The surface this nanobody covered on its target, a DUF29 domain-containing protein from Methylobacterium, combined a helical face with a neighboring loop. Both offered a mix of hydrophobic and charged side chains.

Target sequence: MVEPAPGTPAALVRRLLANLLKAALTADDRHSLAWRQEARRIRSQLMANPSALERLKIDGLWWLAIGDAEAPELRAEEKMIEWGQPKICPITIAEISASDFDVDRAVQHLRETAATG

Starting nanobody: DVQLVESGGGLVQPGGSLRLSCAASGFTVRDNDVGWFRQAPGKEREFIGAIRPSGEITYYAVSEKGRFTISRDNSKNTLYLQMNSLRPEDTAVYYCAALIWVRIGGVDRLRAYWGQGTLVTVSS

In silico complex, binder last:
Amino acid sequence: MVEPAPGTPAALVRRLLANLLKAALTADDRHSLAWRQEARRIRSQLMANPSALERLKIDGLWWLAIGDAEAPELRAEEKMIEWGQPKICPITIAEISASDFDVDRAVQHLRETAATG
Amino acid sequence: DVQLVESGGGLVQPGGSLRLSCAASGFTVRDNDVGWFRQAPGKEREFIGAIRPSGEITYYAVSEKGRFTISRDNSKNTLYLQMNSLRPEDTAVYYCAALIWVRIGGVDRLRAYWGQGTLVTVSS
């Protein structure tokens, strides 16, 4: 019954992580591009008030994002990145708020860490 | 069928203690990451902590350090949350969760499973 309130920093970070993870998990470039675009849009919303990110606990948001990323759009219609999703989020709040944060680099980082399980 | 059922919630006075239980079925607590979350009214679901198959605790909420302890009993397939020195701010629905590897469309993927939650109210 838990649904994050739209637009809160925690809800936005959860959605950001879910879109990055979905983009990392699919081999379908069209889906990956769409999820990367959504991630960029969400990150832009977060950066309207970056100080609100300072108190967020990313570990729990990562668990929630993993659940969100089990969306029907990630069906096995195309080759997917294998098991090995890290159980500890490989992206930090500091990285999300950094001026040089890059969605494509973040997605690549997730793909690289997914192989370790 | 994966199922997580929390119990042990209730009304408790400030300074009191409660022990929450999470009975798991359809998977083994020993072999999976399992943990506790809570959600206070009007707030986002908050991570409390989790225990890995190795027995290592991966995270506690920093503000609750020393007050909350996660443990498990693998022989009963059950996860526990011991909460001490409870405060009104601890009032929330407490959720048990598991990260479980499942095979979907030929690939292994982590999936998060949640219990229905148990209400803890801390009030004088």
């Amino acid at each position: 019954m838990v649904e994050p309130a739209p637009g809160t920093p925690a809800a936005l970070v959860r959605r950001l992580l879910a879109n990055l993870l979905k983009a990392a998990l699919t081999a379908d470039d069209r889906h990956s591009l769409a999820w990367r675009q959504e991630a960029r849009r969400i990150r832009s919303q977060l950066m309207a008030n970056p100080s609100a990110l300072e108190r967020l606990k990313i570990d729990g948001l990562w668990w929630l994002a993993i659940g969100d990323a089990e969306a029907p759009e990630l069906r096995a219609e195309e080759k997917m990145i294998e098991w090995g999703q890290p159980k500890i989020c490989p992206i930090t709040i500091a990285e999300i708020s950094a001026s040089d944060f890059d969605v494509d680099r973040a997605v690549q980082h997730l793909r690289e860490t997914a192989a370790t399980g | 069928d994966v199922q997580l059922v929390e119990s042990g919630g209730g009304l408790v006075q400030p300074g009191g203690s409660l022990r929450l239980s999470c009975a798991a079925s359809g998977f083994t607590v020993r072999d999976n990451d399992v943990g506790w979350f809570r959600q206070a009214p009007g707030k986002e679901r908050e991570f409390i902590g989790a225990i890995r198959p190795s027995g290592e605790i991966t995270y506690y909420a920093v503000s609750e350090k020393g007050r909350f302890t996660i443990s498990r009993d693998n022989s009963k397939n059950t996860l526990y949350l011991q909460m001490n020195s409870l405060r009104p701010e601890d009032t929330a629905v407490y959720y048990c969760a598991a990260l479980i590897w499942v095979r979907i469309g030929g690939v292994d993927r982590l999936r998060a499973y949640w219990g229905q939650g148990t209400l803890v109210t801390v009030s004088s």

Every structure and change in binding here was computed by a structure prediction model, not measured. Residues are numbered sequentially along each chain, rather than by an antibody scheme. Each variant was built on the running best, initially the starting nanobody.

The first variant combined R52Q and Y59V in the binder's CDR2 loop with A112E in CDR3. The starting design had no reliable placement on the target, so the old contacts were unknown. When modeled, the trio appeared to impair binding. The variant could not be placed reliably either, leaving the decline unexplained.

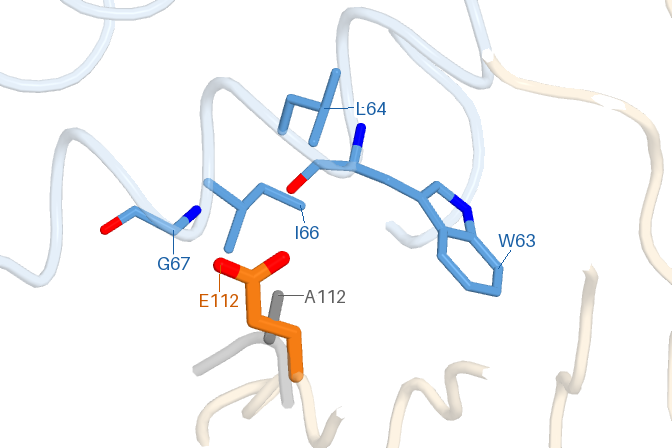
A112E, with the old side chain in gray, the new in orange, and target Trp63, Leu64, Ile66 and Gly67 in blue. These views use one predicted model apiece and draw its polar contacts as dashes; the discussion ignores those that don't recur across predictions.

W101R exchanged a bulky CDR3 tryptophan, its contacts likewise unknown, for arginine. In terms of predicted binding, this was a large improvement, and it became the running best. The nanobody now took a defined position, with its Arg101 hydrogen bonding to the backbone of target Gln85. That bond may have helped, or removing an awkward aromatic ring may have been enough.

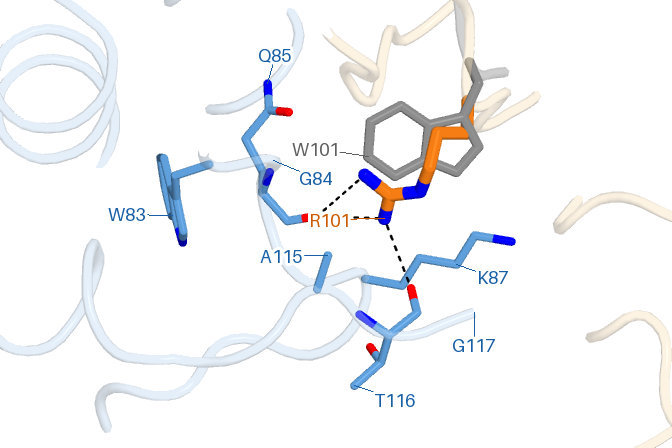
W101R beside target Trp83, Gly84, Gln85 and Lys87.

D33W replaced a CDR1 aspartate that lay against target Lys87 and formed a salt bridge with it. For this variant, computed binding was far lower. No dependable arrangement of the complex remained, plausibly because a large ring could neither fit the aspartate's space nor supply its charge.

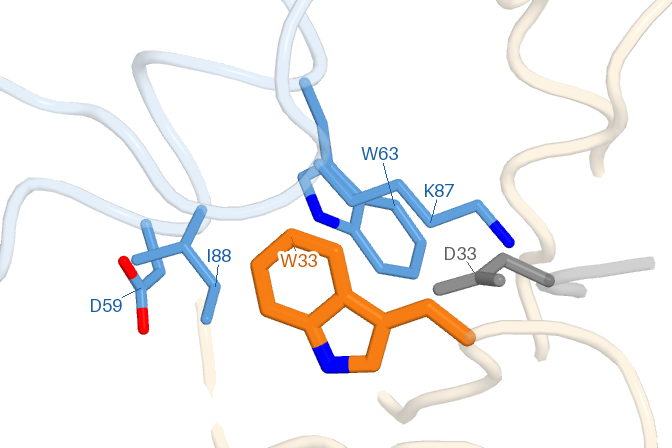
D33W with target Asp59, Trp63, Lys87 and Ile88.

Next door, V34T altered a valine that only grazed target Trp63. In silico, affinity was on par with the running best, and the replacement was not kept. Threonine grazed the same ring, while binder Leu110 gained contact with target Ile66. A similarly shaped side chain at such a marginal contact probably changed little.

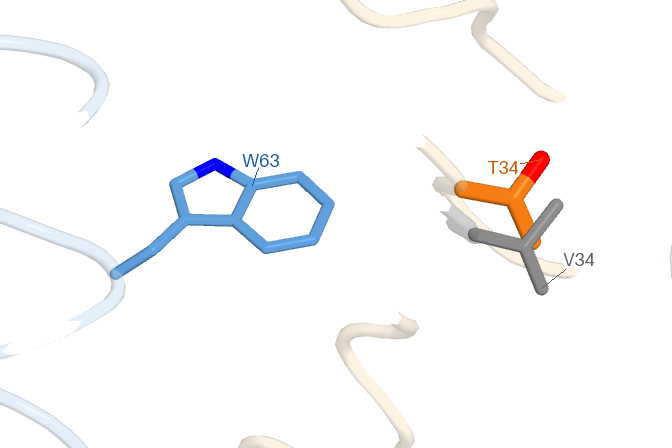
V34T near target Trp63.

A112T enlarged a CDR3 alanine that lightly brushed target Trp63, Ile66, Gly67 and Glu70. The resulting nanobody was predicted to bind about as tightly as the running best, so alanine stayed. The threonine hydrogen bonded to the backbone of target Trp63, and other new contacts included a salt bridge from binder Arg103 to target Glu82. Extra contacts did not automatically make a better design.

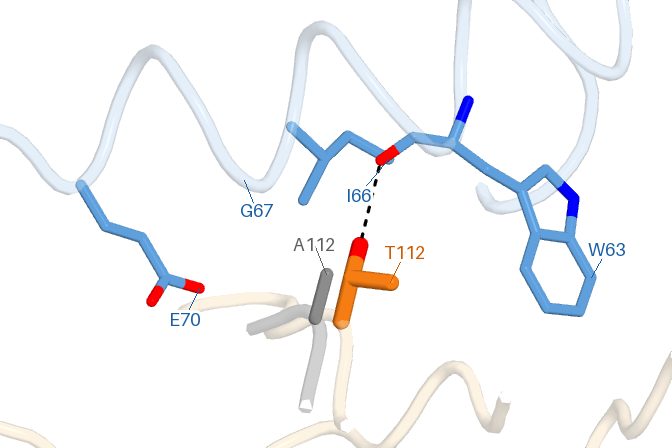
A112T facing target Trp63, Ile66, Gly67 and Glu70.

A50L, R52Q and L110M came together. Binder Ala50 had rested on target Trp63, Arg52 had skimmed target Ile88, and Leu110 had lain against target Gln85 and Lys87, its backbone hydrogen bonding to the glutamine. With these replacements, predicted affinity fell. Leu50 still met the tryptophan, but Gln52 had no lasting partner, and Met110 kept the backbone bond while losing its packing on the glutamine. A poorer fit along the target loop was one possible cause, though no replacement could be singled out.

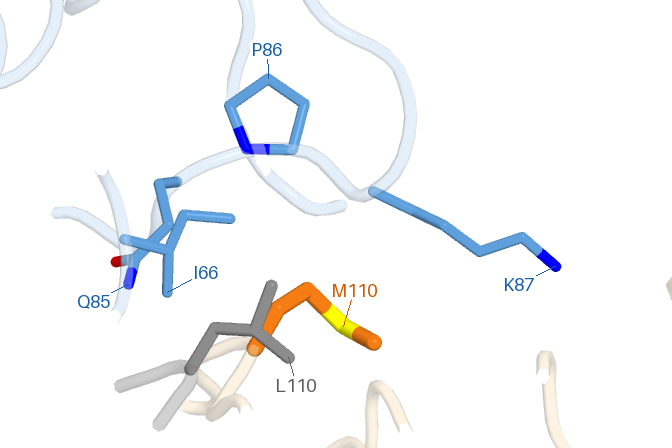
L110M against target Ile66, Gln85, Pro86 and Lys87.

Another variant joined D33Y, A97W and R109H. Binder Asp33 and Arg109 had formed salt bridges with target Lys87 and Glu78, respectively, and Ala97 had sat against target Trp63. The modeled combination appeared to impair binding severely. The nanobody lost its defined position, perhaps through giving up charge pairs while forcing large rings into small spaces.

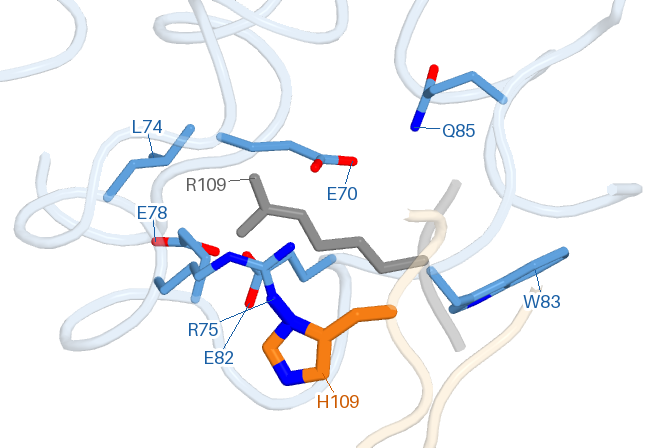
R109H near target Glu70, Arg75, Glu78 and Glu82.

D33K reversed the charge of the binder aspartate paired with target Lys87. For predicted binding, it was a long step backward from the running best. No trustworthy complex emerged. Repulsion between the lysines could have contributed, but since uncharged tryptophan had also fared badly, losing the aspartate was the simpler explanation.

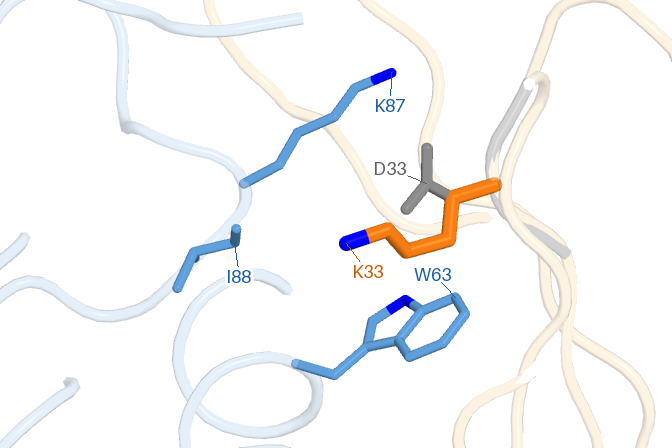
D33K laid onto the earlier design's pose, with target Trp63, Lys87 and Ile88.

L110Q put a polar amide in place of the CDR3 leucine that lay along target Gln85 and Lys87. Modeled binding was lower. The new glutamine still touched both, but its backbone no longer hydrogen bonded to target Gln85, and binder Arg101 lost its bond there too. Leucine's branched, hydrophobic side chain may have helped align this stretch of CDR3 with the target loop.

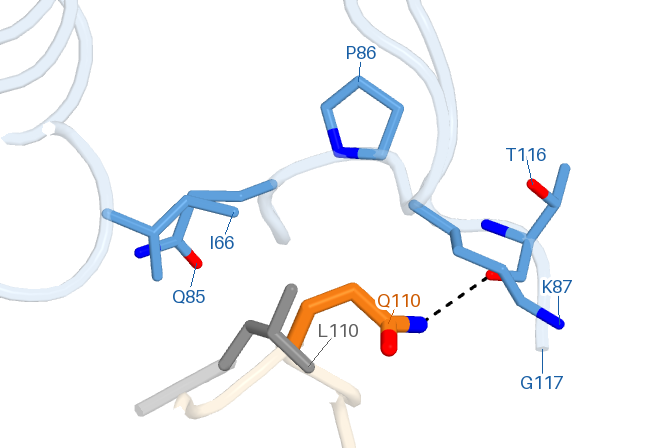
L110Q with target Ile66, Gln85, Pro86 and Lys87.

V107Y changed a CDR3 valine that made only glancing contact with target Glu78, Lys79, Ile81 and Trp83. In silico, affinity roughly matched that of the running best, which kept its valine. Tyrosine spread over target Met80, Ile81 and Glu82 and hydrogen bonded to the methionine's backbone. Those contacts did not explain why nothing was gained.

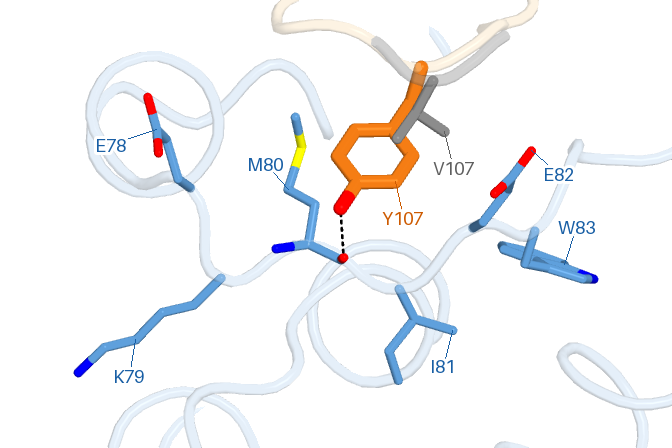
V107Y beside target Glu78 through Trp83.

L99W, D108E and R111Y all fell within CDR3. Leu99 had pressed against target Trp63 and Ile66, and Asp108 had just reached target Trp83 and Gly84. Binder Arg111 had formed a salt bridge with target Glu70, close to the target's like-charged Arg75. The result was predicted to be a much looser binder than the running best. Its placement became uncertain, with crowding at the helix and the missing salt bridge both reasonable suspects.

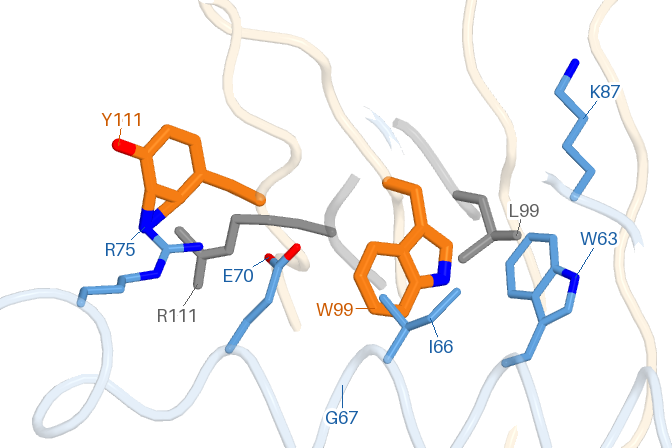
L99W and R111Y with target Trp63, Ile66, Glu70, Arg75 and Lys87.

D33N neutralized the binder aspartate that paired with target Lys87 while nearly preserving its shape. Through this replacement, expected affinity fell sharply. The nanobody again had no clear seat on the target. Because size had hardly changed, this was the strongest suggestion that the negative charge itself mattered.

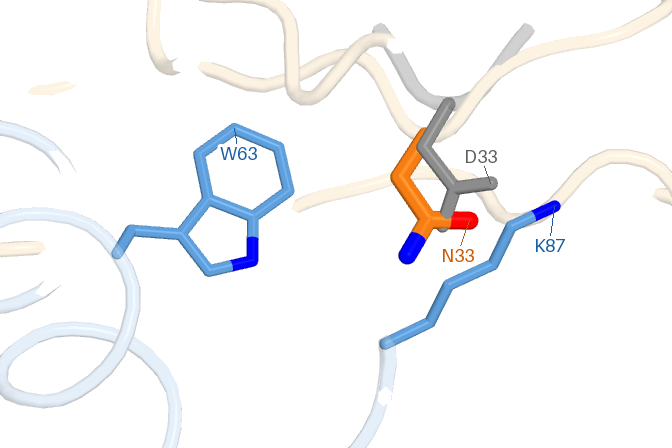
D33N near target Trp63 and Lys87.

G35R added a long, charged side chain to a CDR1 glycine that had faint contact with target Trp63. As modeled, it appeared to weaken binding greatly. No reliable complex was found. Glycine has no side chain, and the room it left was probably needed for the target's tryptophan or for the binder's own packing.

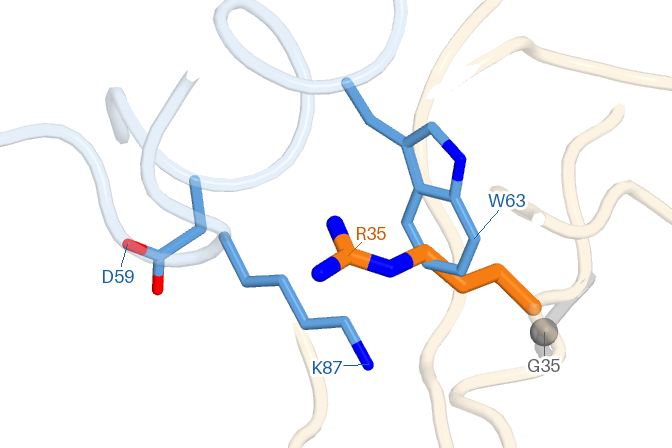
G35R laid onto the earlier design's pose, with target Asp59, Trp63 and Lys87.

A50L returned alongside G105R and A112K. Binder Ala50 had contacted target Trp63, Gly105 had no regular partner, and Ala112 had skimmed the target helix from Trp63 to Glu70. In terms of computed binding, this was a major step backward. The new contacts could not be read with confidence. Longer side chains in place of both alanines may have crowded the helix, although the arginine could also have played a part.

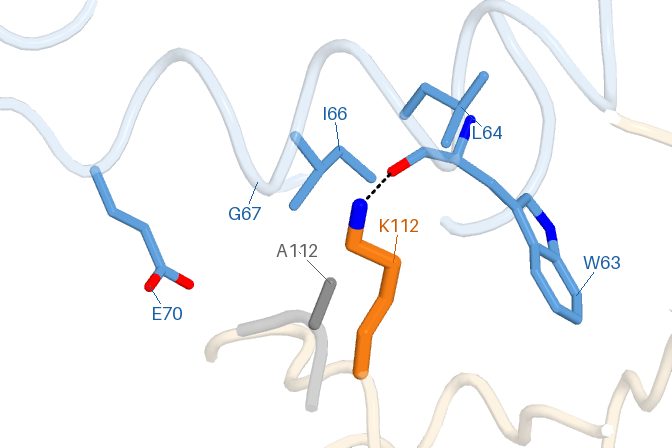
A112K facing target Trp63, Leu64, Ile66, Gly67 and Glu70.

R101E, I104V and A112V were combined in CDR3. Arg101 had bonded to the backbone of target Gln85, Ile104 had made no lasting contact, and Ala112 had only brushed the target helix. For this combination, predicted binding was higher, and all three replacements entered the running best. Val112 nestled against target Trp63 and Ile66, while Glu101 and Val104 had no consistent partners. Binder Leu99 and Val107 gained contacts with target Lys87 and Glu82, respectively, and binder Arg111 no longer sat close to target Arg75.

Better hydrophobic packing by Val112 was an appealing explanation, but no variant isolated it. Arg101 evidently was not essential, suggesting that its earlier benefit came largely from removing tryptophan.

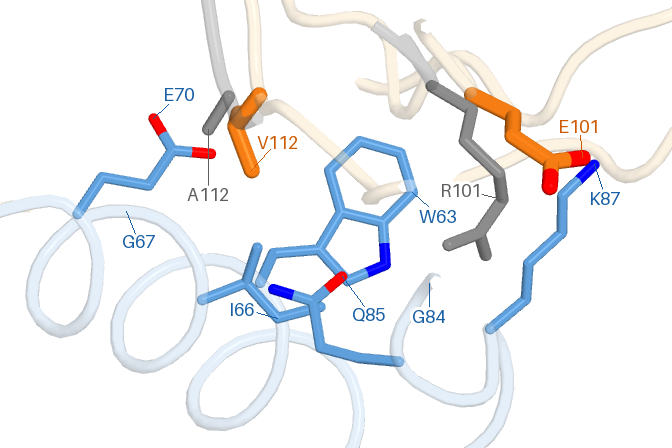
A112V and R101E with target Trp63, Ile66, Gln85 and Lys87.

G35F placed an aromatic ring at the binder glycine that just reached target Trp63. In silico, affinity declined steeply relative to the running best. The complex lost its defined arrangement. With both a charged and a hydrophobic side chain now disfavored here, bulk was the likely problem.

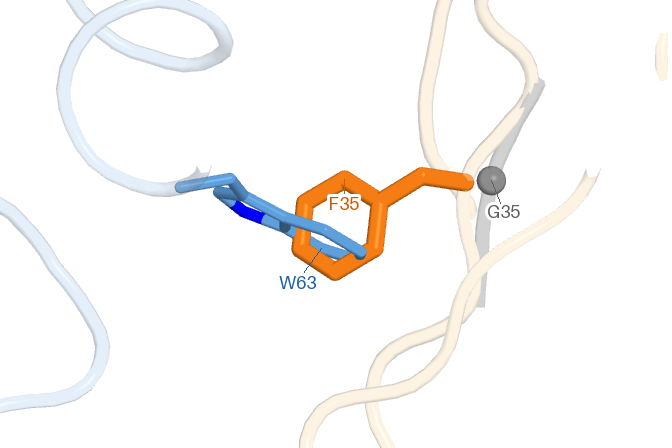
G35F laid onto the earlier design's pose, beside target Trp63.

D33E, T58H and V107N changed one residue in each CDR. In the running best, Asp33 leaned on target Trp63, Thr58 on target Asp59, and Val107 on target Glu82. With the binder modified this way, predicted affinity fell. Each new residue kept that partner, Asn107 added a hydrogen bond to the backbone of target Ile81, and binder Glu101 formed a salt bridge with target Lys87. However, binder Arg45, Ala50 and Leu99 lost their packing on target Leu64, Trp63 and Lys87, respectively. The polar gains may not have repaid those losses, and the responsible replacement remained unclear.

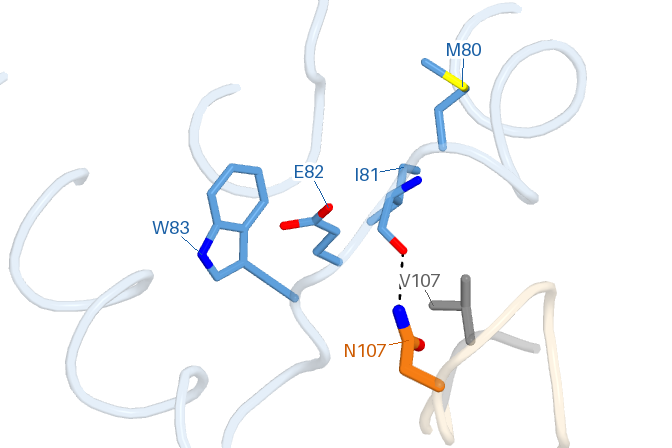
V107N beside target Met80, Ile81, Glu82 and Trp83.

The best design overall differed from the start by W101E, I104V and A112V. It was predicted to bind far better than the starting nanobody, although confidence in its modeled interface was only moderate.

Final nanobody: DVQLVESGGGLVQPGGSLRLSCAASGFTVRDNDVGWFRQAPGKEREFIGAIRPSGEITYYAVSEKGRFTISRDNSKNTLYLQMNSLRPEDTAVYYCAALIEVRVGGVDRLRVYWGQGTLVTVSS

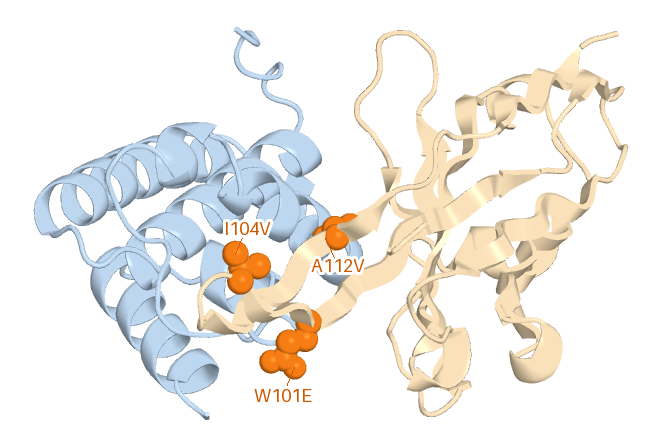
The whole final complex, with the target in pale blue, the binder in pale orange, and side chains that differ from the start as orange spheres.

Against this target, the predictions favored a close, largely hydrophobic fit around its Trp63. Binder Ala50, Ala97, Leu99 and Val112 surrounded that ring, with Val112 also reaching target Ile66 and Gly35 apparently leaving necessary room. The binder's framework shared the work: Phe37 touched the same ring, Phe47 covered target Asp59 and Gly60, and Arg45 and Trp114 met target Leu64.

Along the target loop, they favored leucine at binder position 110, packed against target Gln85 and Lys87 with its backbone hydrogen bond intact. They also favored aspartate at binder position 33, even though its salt bridge with target Lys87 was not a steady feature of the final complex. Salt bridges joined binder Glu44 to target Arg14 and binder Arg111 to target Glu70, though neither was tested alone. Binder position 101 accepted a flexible side chain of either charge, and position 107 tolerated valine or tyrosine.

The choices to avoid in the binder, by these predictions, were tryptophan at 101, bulk at 35, loss of the negative charge at 33 and glutamine at 110. Larger residues at 50, 97 and 99 and charged ones at 112 also looked unfavorable, but they were seen only in combination with other replacements.